# Design review: a nanobody against a Bacteroidales nucleotidyltransferase domain

The target was a nucleotidyltransferase domain from Bacteroidales.

Target sequence: MNRKELVKRLKYMIKSVAPNSQTILYGSEARGEAKQNSDIDILILVDKDTVSPMEEDVITAPIYDLEIETGTIISPIVMTRKAWEAAKRKTVFYYNVMKDGVLL

Starting nanobody, numbered sequentially along the chain: DVQLVESGGGLVQAGGSLRLSCAASGFTGRTIVSYWGRQAPGKGREWVSGITERRGYTAYASSVKGRFTISRDNAKNTLYLQMNNLKPEDTALYYCARKTRDGGEATVYWGQGTQVTVSS

Backbone model:
Amino acid sequence: MNRKELVKRLKYMIKSVAPNSQTILYGSEARGEAKQNSDIDILILVDKDTVSPMEEDVITAPIYDLEIETGTIISPIVMTRKAWEAAKRKTVFYYNVMKDGVLL
Amino acid sequence: DVQLVESGGGLVQAGGSLRLSCAASGFTGRTIVSYWGRQAPGKGREWVSGITERRGYTAYASSVKGRFTISRDNAKNTLYLQMNNLKPEDTALYYCARKTRDGGEATVYWGQGTQVTVSS
Repeated sequence: MNRKELVKRLKYMIKSVAPNSQTILYGSEARGEAKQNSDIDILILVDKDTVSPMEEDVITAPIYDLEIETGTIISPIVMTRKAWEAAKRKTVFYYNVMKDGVLL
Repeated sequence: DVQLVESGGGLVQAGGSLRLSCAASGFTGRTIVSYWGRQAPGKGREWVSGITERRGYTAYASSVKGRFTISRDNAKNTLYLQMNNLKPEDTALYYCARKTRDGGEATVYWGQGTQVTVSS
């Protein structure tokens, strides 16, 4: 499975387990600078006030299964949309994702 | 201080078996995924096998499927790779890695590796 096919599969998998979420690809993959062994960085925004560790695990468990199935490291971050918007103008992470991120 | 220490490598004849261990210490975060990789002389790193903590899903590179088995012993904080029916092309430095999460941040830690040499 090539990296473009993997990203497409991630999009549909996340949409299946979290249909009201928004997924942003960022980092080297989003910039088109990824090497064969580069991580795939994704931010998953959920429409909830809070996300428990258990709720996060439900969303990310199939992502980690896919990671080891393909041998490609995938680095998901799950945040509430509220927490993401609160980070606006305050964190280097927010700036970097908004600079280069690609909505999936 | 976080450490991953591989052991169990060595010289073995083709057709033989080895069991690698990866002892973990100093981790404060929750384990998400554990991996084995290898690097043969003059080649890039190759993913070999992985196991997910939550669902216990295991996967293998096609080159080792059916011959290698990944397992873990959480009480000993140790990851294993059982390697059967070894072939000369399995000769490599074998290393483990562990993805952990502490709060919202996930980090991948790597071991230094243990040498496996398979003679014909």

All structures and binding effects described here were computed rather than measured.

## 1. V33->K + R54->H

With V33->K + R54->H, binding was predicted to be far poorer than for the starting design. In the binder, CDR1 residue V33 had packed on target Y64, and CDR2 residue R54 had formed a salt bridge with target D57. The mutant could not be placed reliably, so neither change could be singled out.

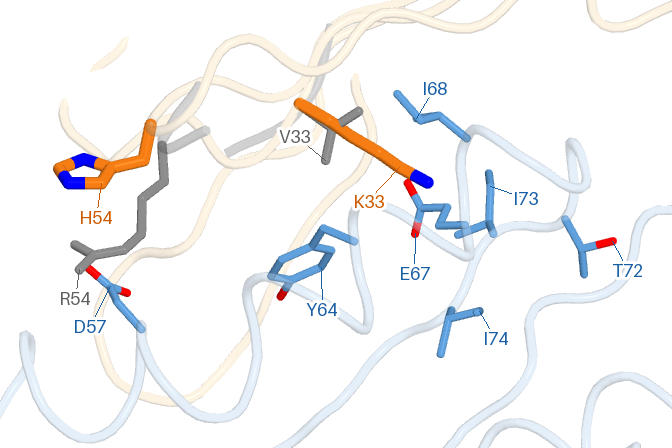
V33->K + R54->H laid onto the earlier pose, with old side chains gray, new ones orange and target residues, including D57 and Y64, blue. The close-ups each come from a single predicted structure, whose polar contacts are dashed; a bond that most other predictions lack is treated as absent in the text.

## 2. R55->T

The R55->T mutant was assessed as inconsequential for predicted binding. Arginine in CDR2 had rested on target A61 and paired with D65, whereas threonine only grazed D65. The contacts did not explain why this loss was tolerated. The starting design remained the current lead.

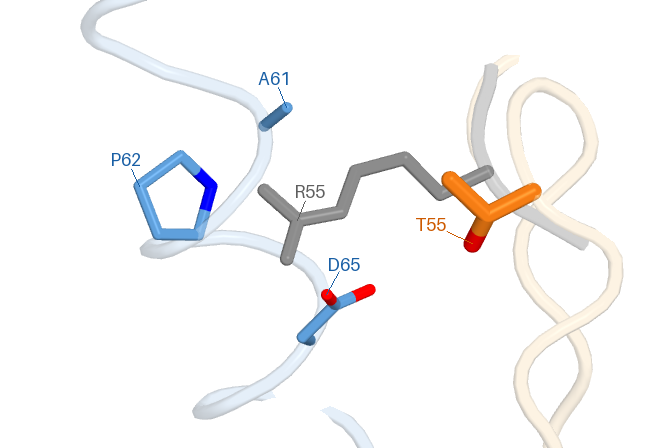
R55->T beside target A61, P62 and D65.

## 3. V33->I

The computed binding verdict on V33->I was an improvement. Valine had reached only target Y64, while isoleucine, one carbon larger, also packed on E67 and I68. The fuller packing probably outweighed losses elsewhere, including the salt bridge from binder R54 to target D57. This mutant became the current lead.

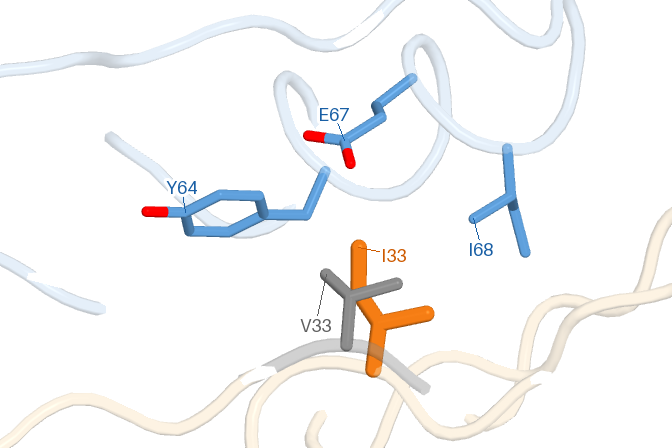
V33->I beside target Y64, E67 and I68.

## 4. I33->T + R55->L

I33->T + R55->L was expected to leave the nanobody far less able to bind, and no dependable pose emerged. Smaller, polar threonine may have weakened the packing on target Y64, E67 and I68, while leucine could not replace the salt bridge to D65.

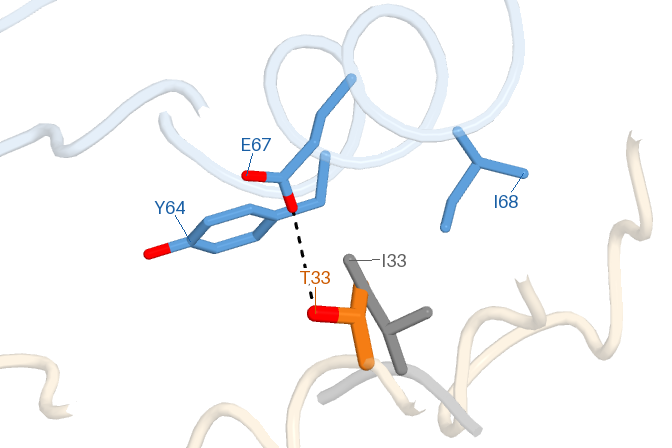
I33->T with target Y64, E67 and I68.

## 5. K99->R

The K99->R mutant showed poorer predicted binding. Lysine in CDR3 had packed on target Y64 and paired with E67. Arginine kept the salt bridge and added hydrogen bonds to target S75 and the I74 backbone, but lost the Y64 packing. Its broader charged group may have fitted less well despite the extra bonds.

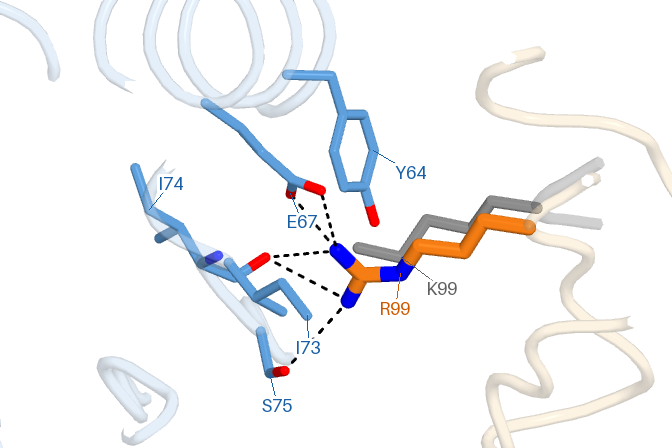
K99->R among target Y64, E67, I74 and S75.

## 6. R30->Y + R54->Y

With R30->Y + R54->Y, modelled binding was poorer. Binder Y54 still lay against target D57 and A61, but Y30 in CDR1 gave up the salt bridge to D57 and found no lasting partner. Removing positive charge beside an acidic helix was a plausible cause.

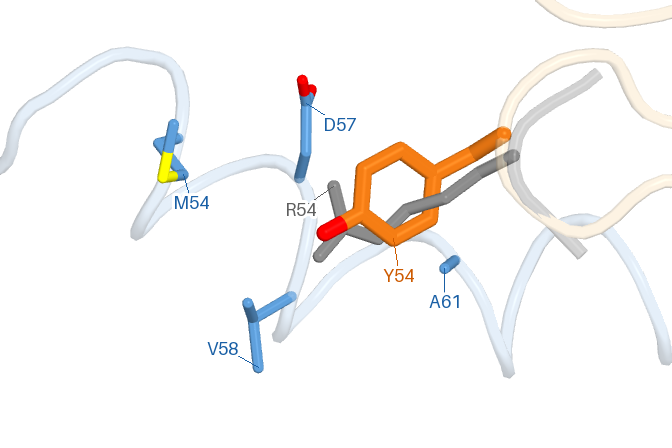
R54->Y near target D57 and A61.

## 7. G50->I + R101->P

G50->I + R101->P was judged detrimental to predicted binding, and the pose changed. In CDR2, isoleucine packed on target Y64 and I68, where glycine had only brushed I68. In CDR3, proline lost arginine's salt bridge to target E56 and hydrogen bond to Y64. Either the added bulk or the lost polar contacts could have been responsible.

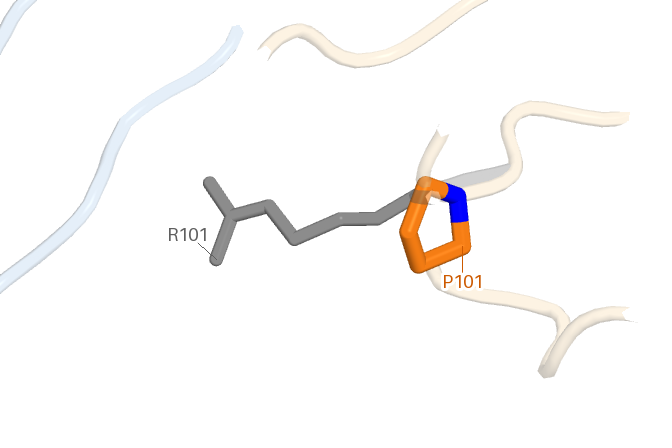
R101->P with the old binder laid onto the new pose and no target residue near enough to draw.

## 8. I33->F + K99->R

The verdict on I33->F + K99->R was much worse predicted binding, with no credible placement on the target. The original residues had both contacted target Y64 and E67, so enlarging them together may have crowded that patch. K99->R had already been unfavorable alone, and phenylalanine's share remained unknown.

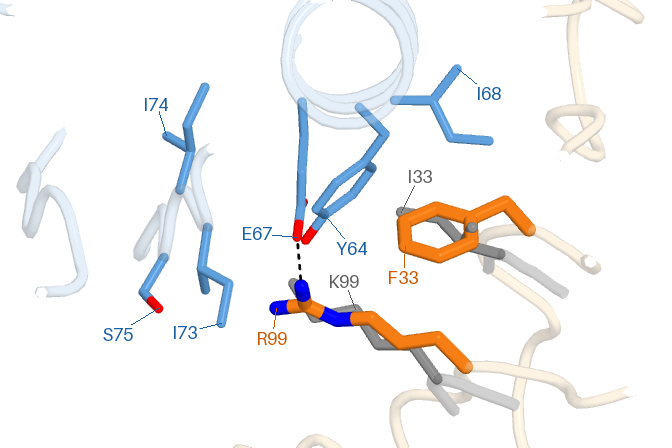
I33->F + K99->R around target Y64, E67, I68 and I74.

## 9. I32->V + T52->V

I32->V + T52->V was expected to leave the nanobody about as able to bind. In CDR1, V32 preserved isoleucine's packing on target Y64. In CDR2, V52 kept contact with target Y64 and I68 but lost threonine's hydrogen bond to D65. New packing elsewhere may have compensated. Neither change was kept.

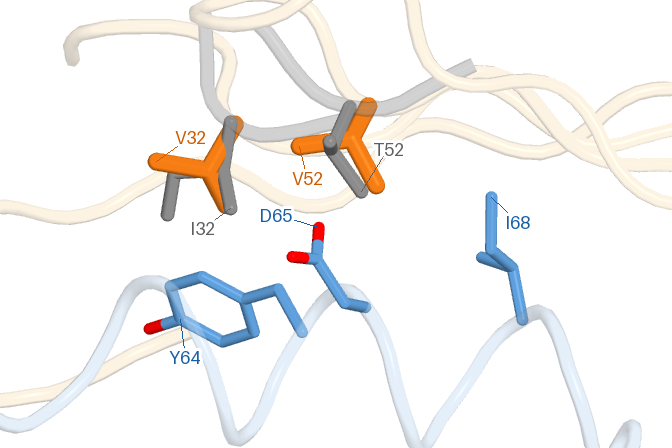
I32->V + T52->V beside target Y64, D65 and I68.

## 10. R54->N + Y57->H

The R54->N + Y57->H mutant showed essentially unchanged computed binding. Asparagine largely withdrew from target D57 and A61. Histidine retained the CDR2 tyrosine's packing on target D65, I68 and E69 and added a hydrogen bond to E69, possibly balancing that loss. The V33->I mutant remained the current lead.

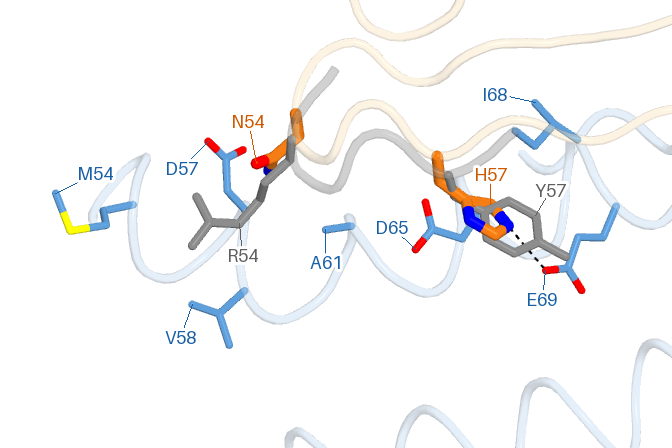
R54->N + Y57->H along target D57, A61, D65, I68 and E69.

## 11. Y57->R + R101->F

With Y57->R + R101->F, binding was predicted to be far poorer. Binder R57 packed only on target D65, giving up I68 and E69. Binder F101 lay against target E56 but could form neither the former salt bridge nor the hydrogen bond to Y64. Both CDR2 and CDR3 therefore seemed to have lost useful interactions.

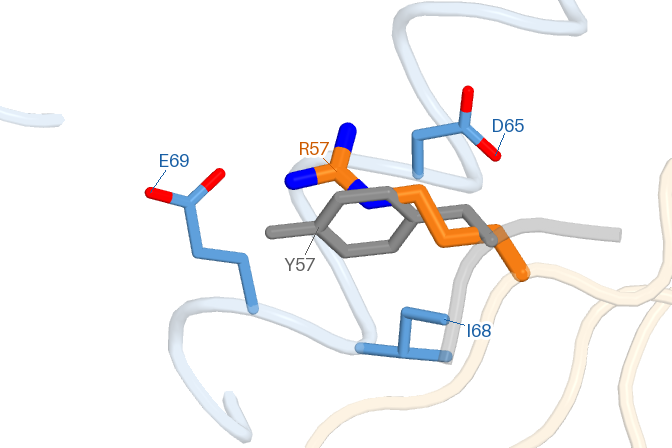
Y57->R beside target D65, I68 and E69.

## 12. Y57->G + R101->Y

Y57->G + R101->Y was rated detrimental to modelled binding. Glycine removed nearly all the ring's packing on target D65, I68 and E69, and binder T52 lost its hold on D65. Binder Y101 hydrogen-bonded to target E56, but a neutral hydroxyl was probably an incomplete substitute for arginine's charge.

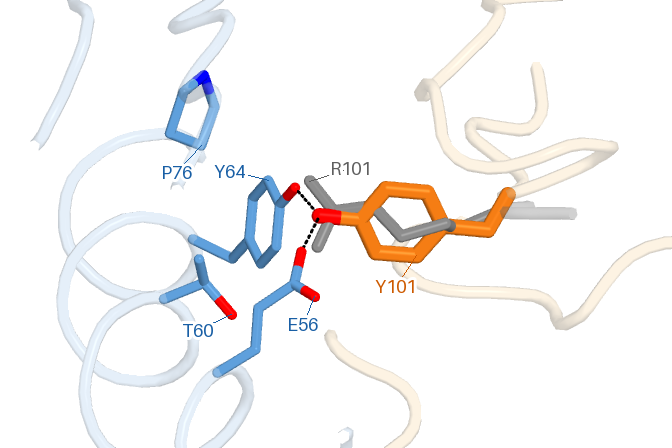
R101->Y among target E56, T60, Y64 and P76.

## 13. T52->N + A59->T

For T52->N + A59->T, the verdict was a large decline in predicted binding. Asparagine kept the hydrogen bond to target D65 but stopped packing on Y64 and D65. Threonine retained alanine's contact with target I68 and also bonded to its backbone. Binder R54 and R55 lost some earlier packing, suggesting that the larger side chains had unsettled CDR2.

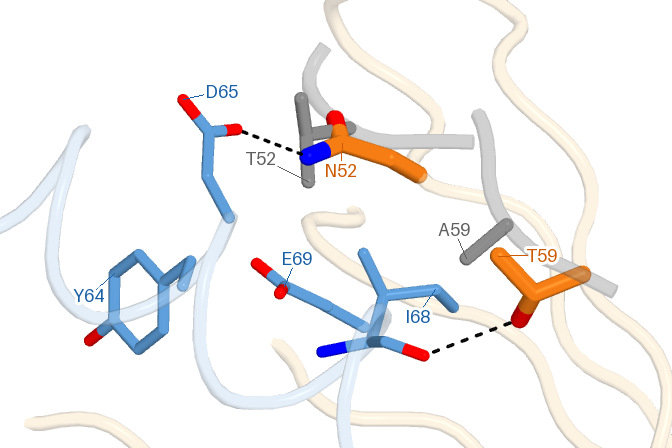
T52->N + A59->T against target Y64, D65, I68 and E69.

## 14. Y35->E

Y35->E was predicted to leave the nanobody much less able to bind, and its position on the target became uncertain. The tyrosine had made only glancing contact with target E67. Glutamate may have repelled that acidic residue, or removing the ring may have disturbed the binder's own packing.

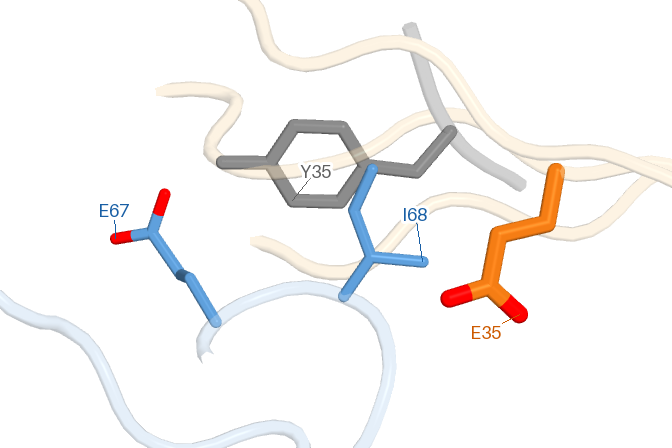
Y35->E near target E67 and I68.

## 15. R101->K + G104->F

The R101->K + G104->F mutant showed better predicted binding. Lysine preserved the salt bridge to target E56 and exchanged a hydrogen bond to Y64 for one to the P76 backbone. Where glycine had made no stable contact, phenylalanine packed on target strand residues I77 and M79. Covering this hydrophobic surface plausibly helped, although neither CDR3 change was tested alone. Both entered the current lead.

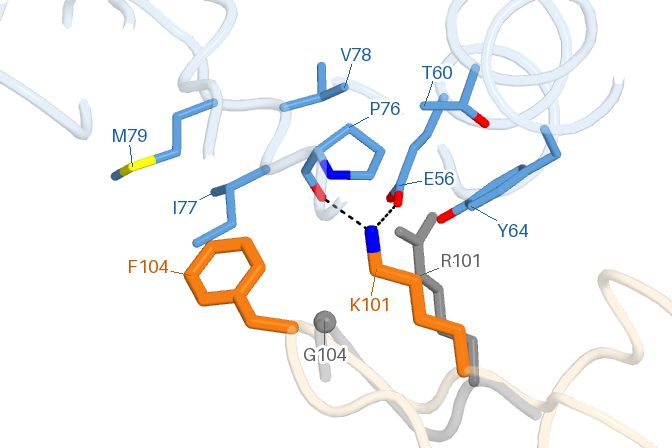
R101->K + G104->F with target E56, Y64, P76, I77 and M79.

## 16. R30->N + R55->V

With R30->N + R55->V, expected binding was far poorer. In the current lead, R30 had paired with target E56 and D57, and binder R55 with target D65. Neither neutral replacement held a contact, and binder T52 also lost its bond to D65. The acidic helix appeared to favor long, positively charged partners.

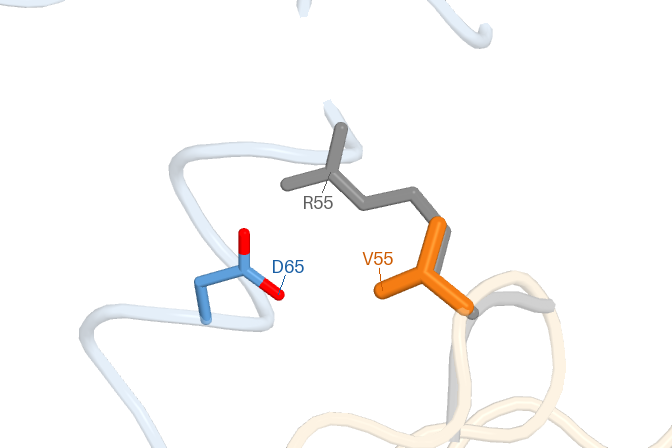
R55->V near target D65, with the old binder laid onto the new pose.

## 17. K99->R

K99->R, now made in the updated lead, was again detrimental to computed binding. Lysine and arginine both formed a salt bridge with target E67, so the contacts did not account for the difference. Charge alone was apparently insufficient here.

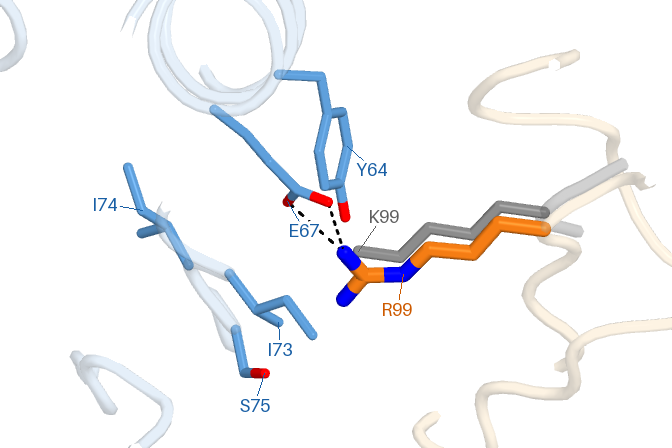
K99->R beside target Y64, E67, I74 and S75.

## 18. R55->H

The predicted verdict on R55->H was weakened binding. Shorter and mostly neutral, histidine lost the salt bridge to target D65 and the packing on A61 and P62. Binder T52 also lost its D65 hydrogen bond and Y64 packing. That secondary disruption might explain why histidine was costly when threonine had been tolerated in the starting design.

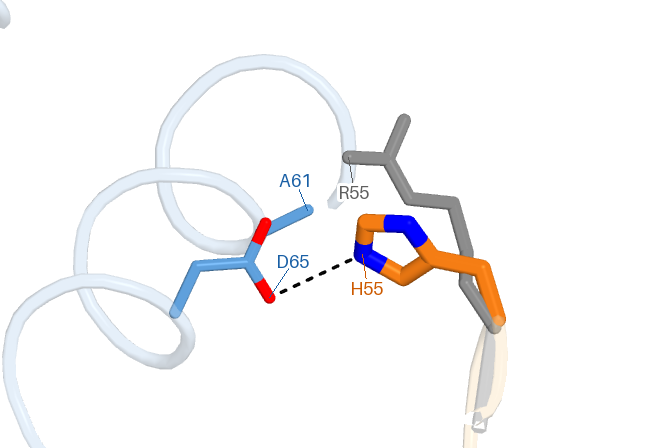
R55->H near target A61 and D65, with the old binder laid onto the new pose.

## 19. I33->Y + A106->F

I33->Y + A106->F was expected to leave the nanobody better able to bind. Tyrosine gave up isoleucine's packing on target Y64, kept E67 and I68, and hydrogen-bonded to E67. In CDR3, phenylalanine replaced an unengaged alanine and packed on target Y64, S75 and P76, while binder K101 lost its bond to P76. The rings may have been complementary, with F106 covering the surface that Y33 had left, but their effects were not separated. Both changes were kept.

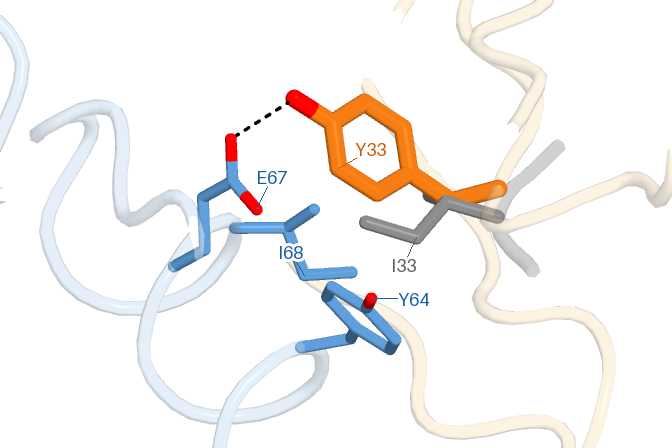
I33->Y beside target Y64, E67 and I68.

## The resulting design and the target's preferences

Mutant 19 was the best overall, with far better predicted binding than the start and a confidently modelled interface. Its net changes were V33->Y + R101->K + G104->F + A106->F.

Final sequence: DVQLVESGGGLVQAGGSLRLSCAASGFTGRTIYSYWGRQAPGKGREWVSGITERRGYTAYASSVKGRFTISRDNAKNTLYLQMNNLKPEDTALYYCARKTKDGFEFTVYWGQGTQVTVSS

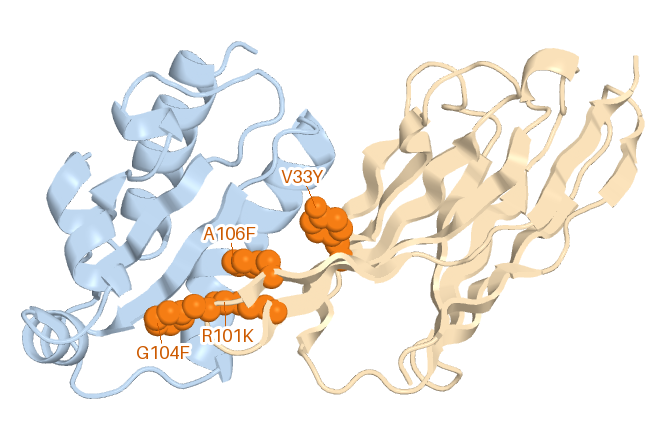
The final complex, with the target pale blue, the binder pale orange and side chains that differ from the start as orange spheres.

The predictions favored positive binder side chains facing the target's acidic residues: R30 and R54 at D57, R55 at D65, K99 at E67 and K101 at E56. Position 99 preferred lysine to arginine in both backgrounds, whereas positions 54 and 55 each tolerated a small polar residue in one mutant.

Around target Y64 and I68, they favored close packing from the binder: an aliphatic residue at 32, threonine or valine at 52, a ring at 57 and a small residue at 59. Position 33 did well with isoleucine, or with tyrosine alongside F106. In the best design, aromatic CDR3 residues extended the interface onto the target's strand, with F106 on S75 and P76, and F104 on I77, M79 and nearby helix residue F93.

The predictions argued against glutamate at binder position 35 and histidine at 55. Every mutant that removed the positive charge at 30 or 101 also fared worse, as did those with lysine, threonine or phenylalanine at 33, although each of these carried a second change.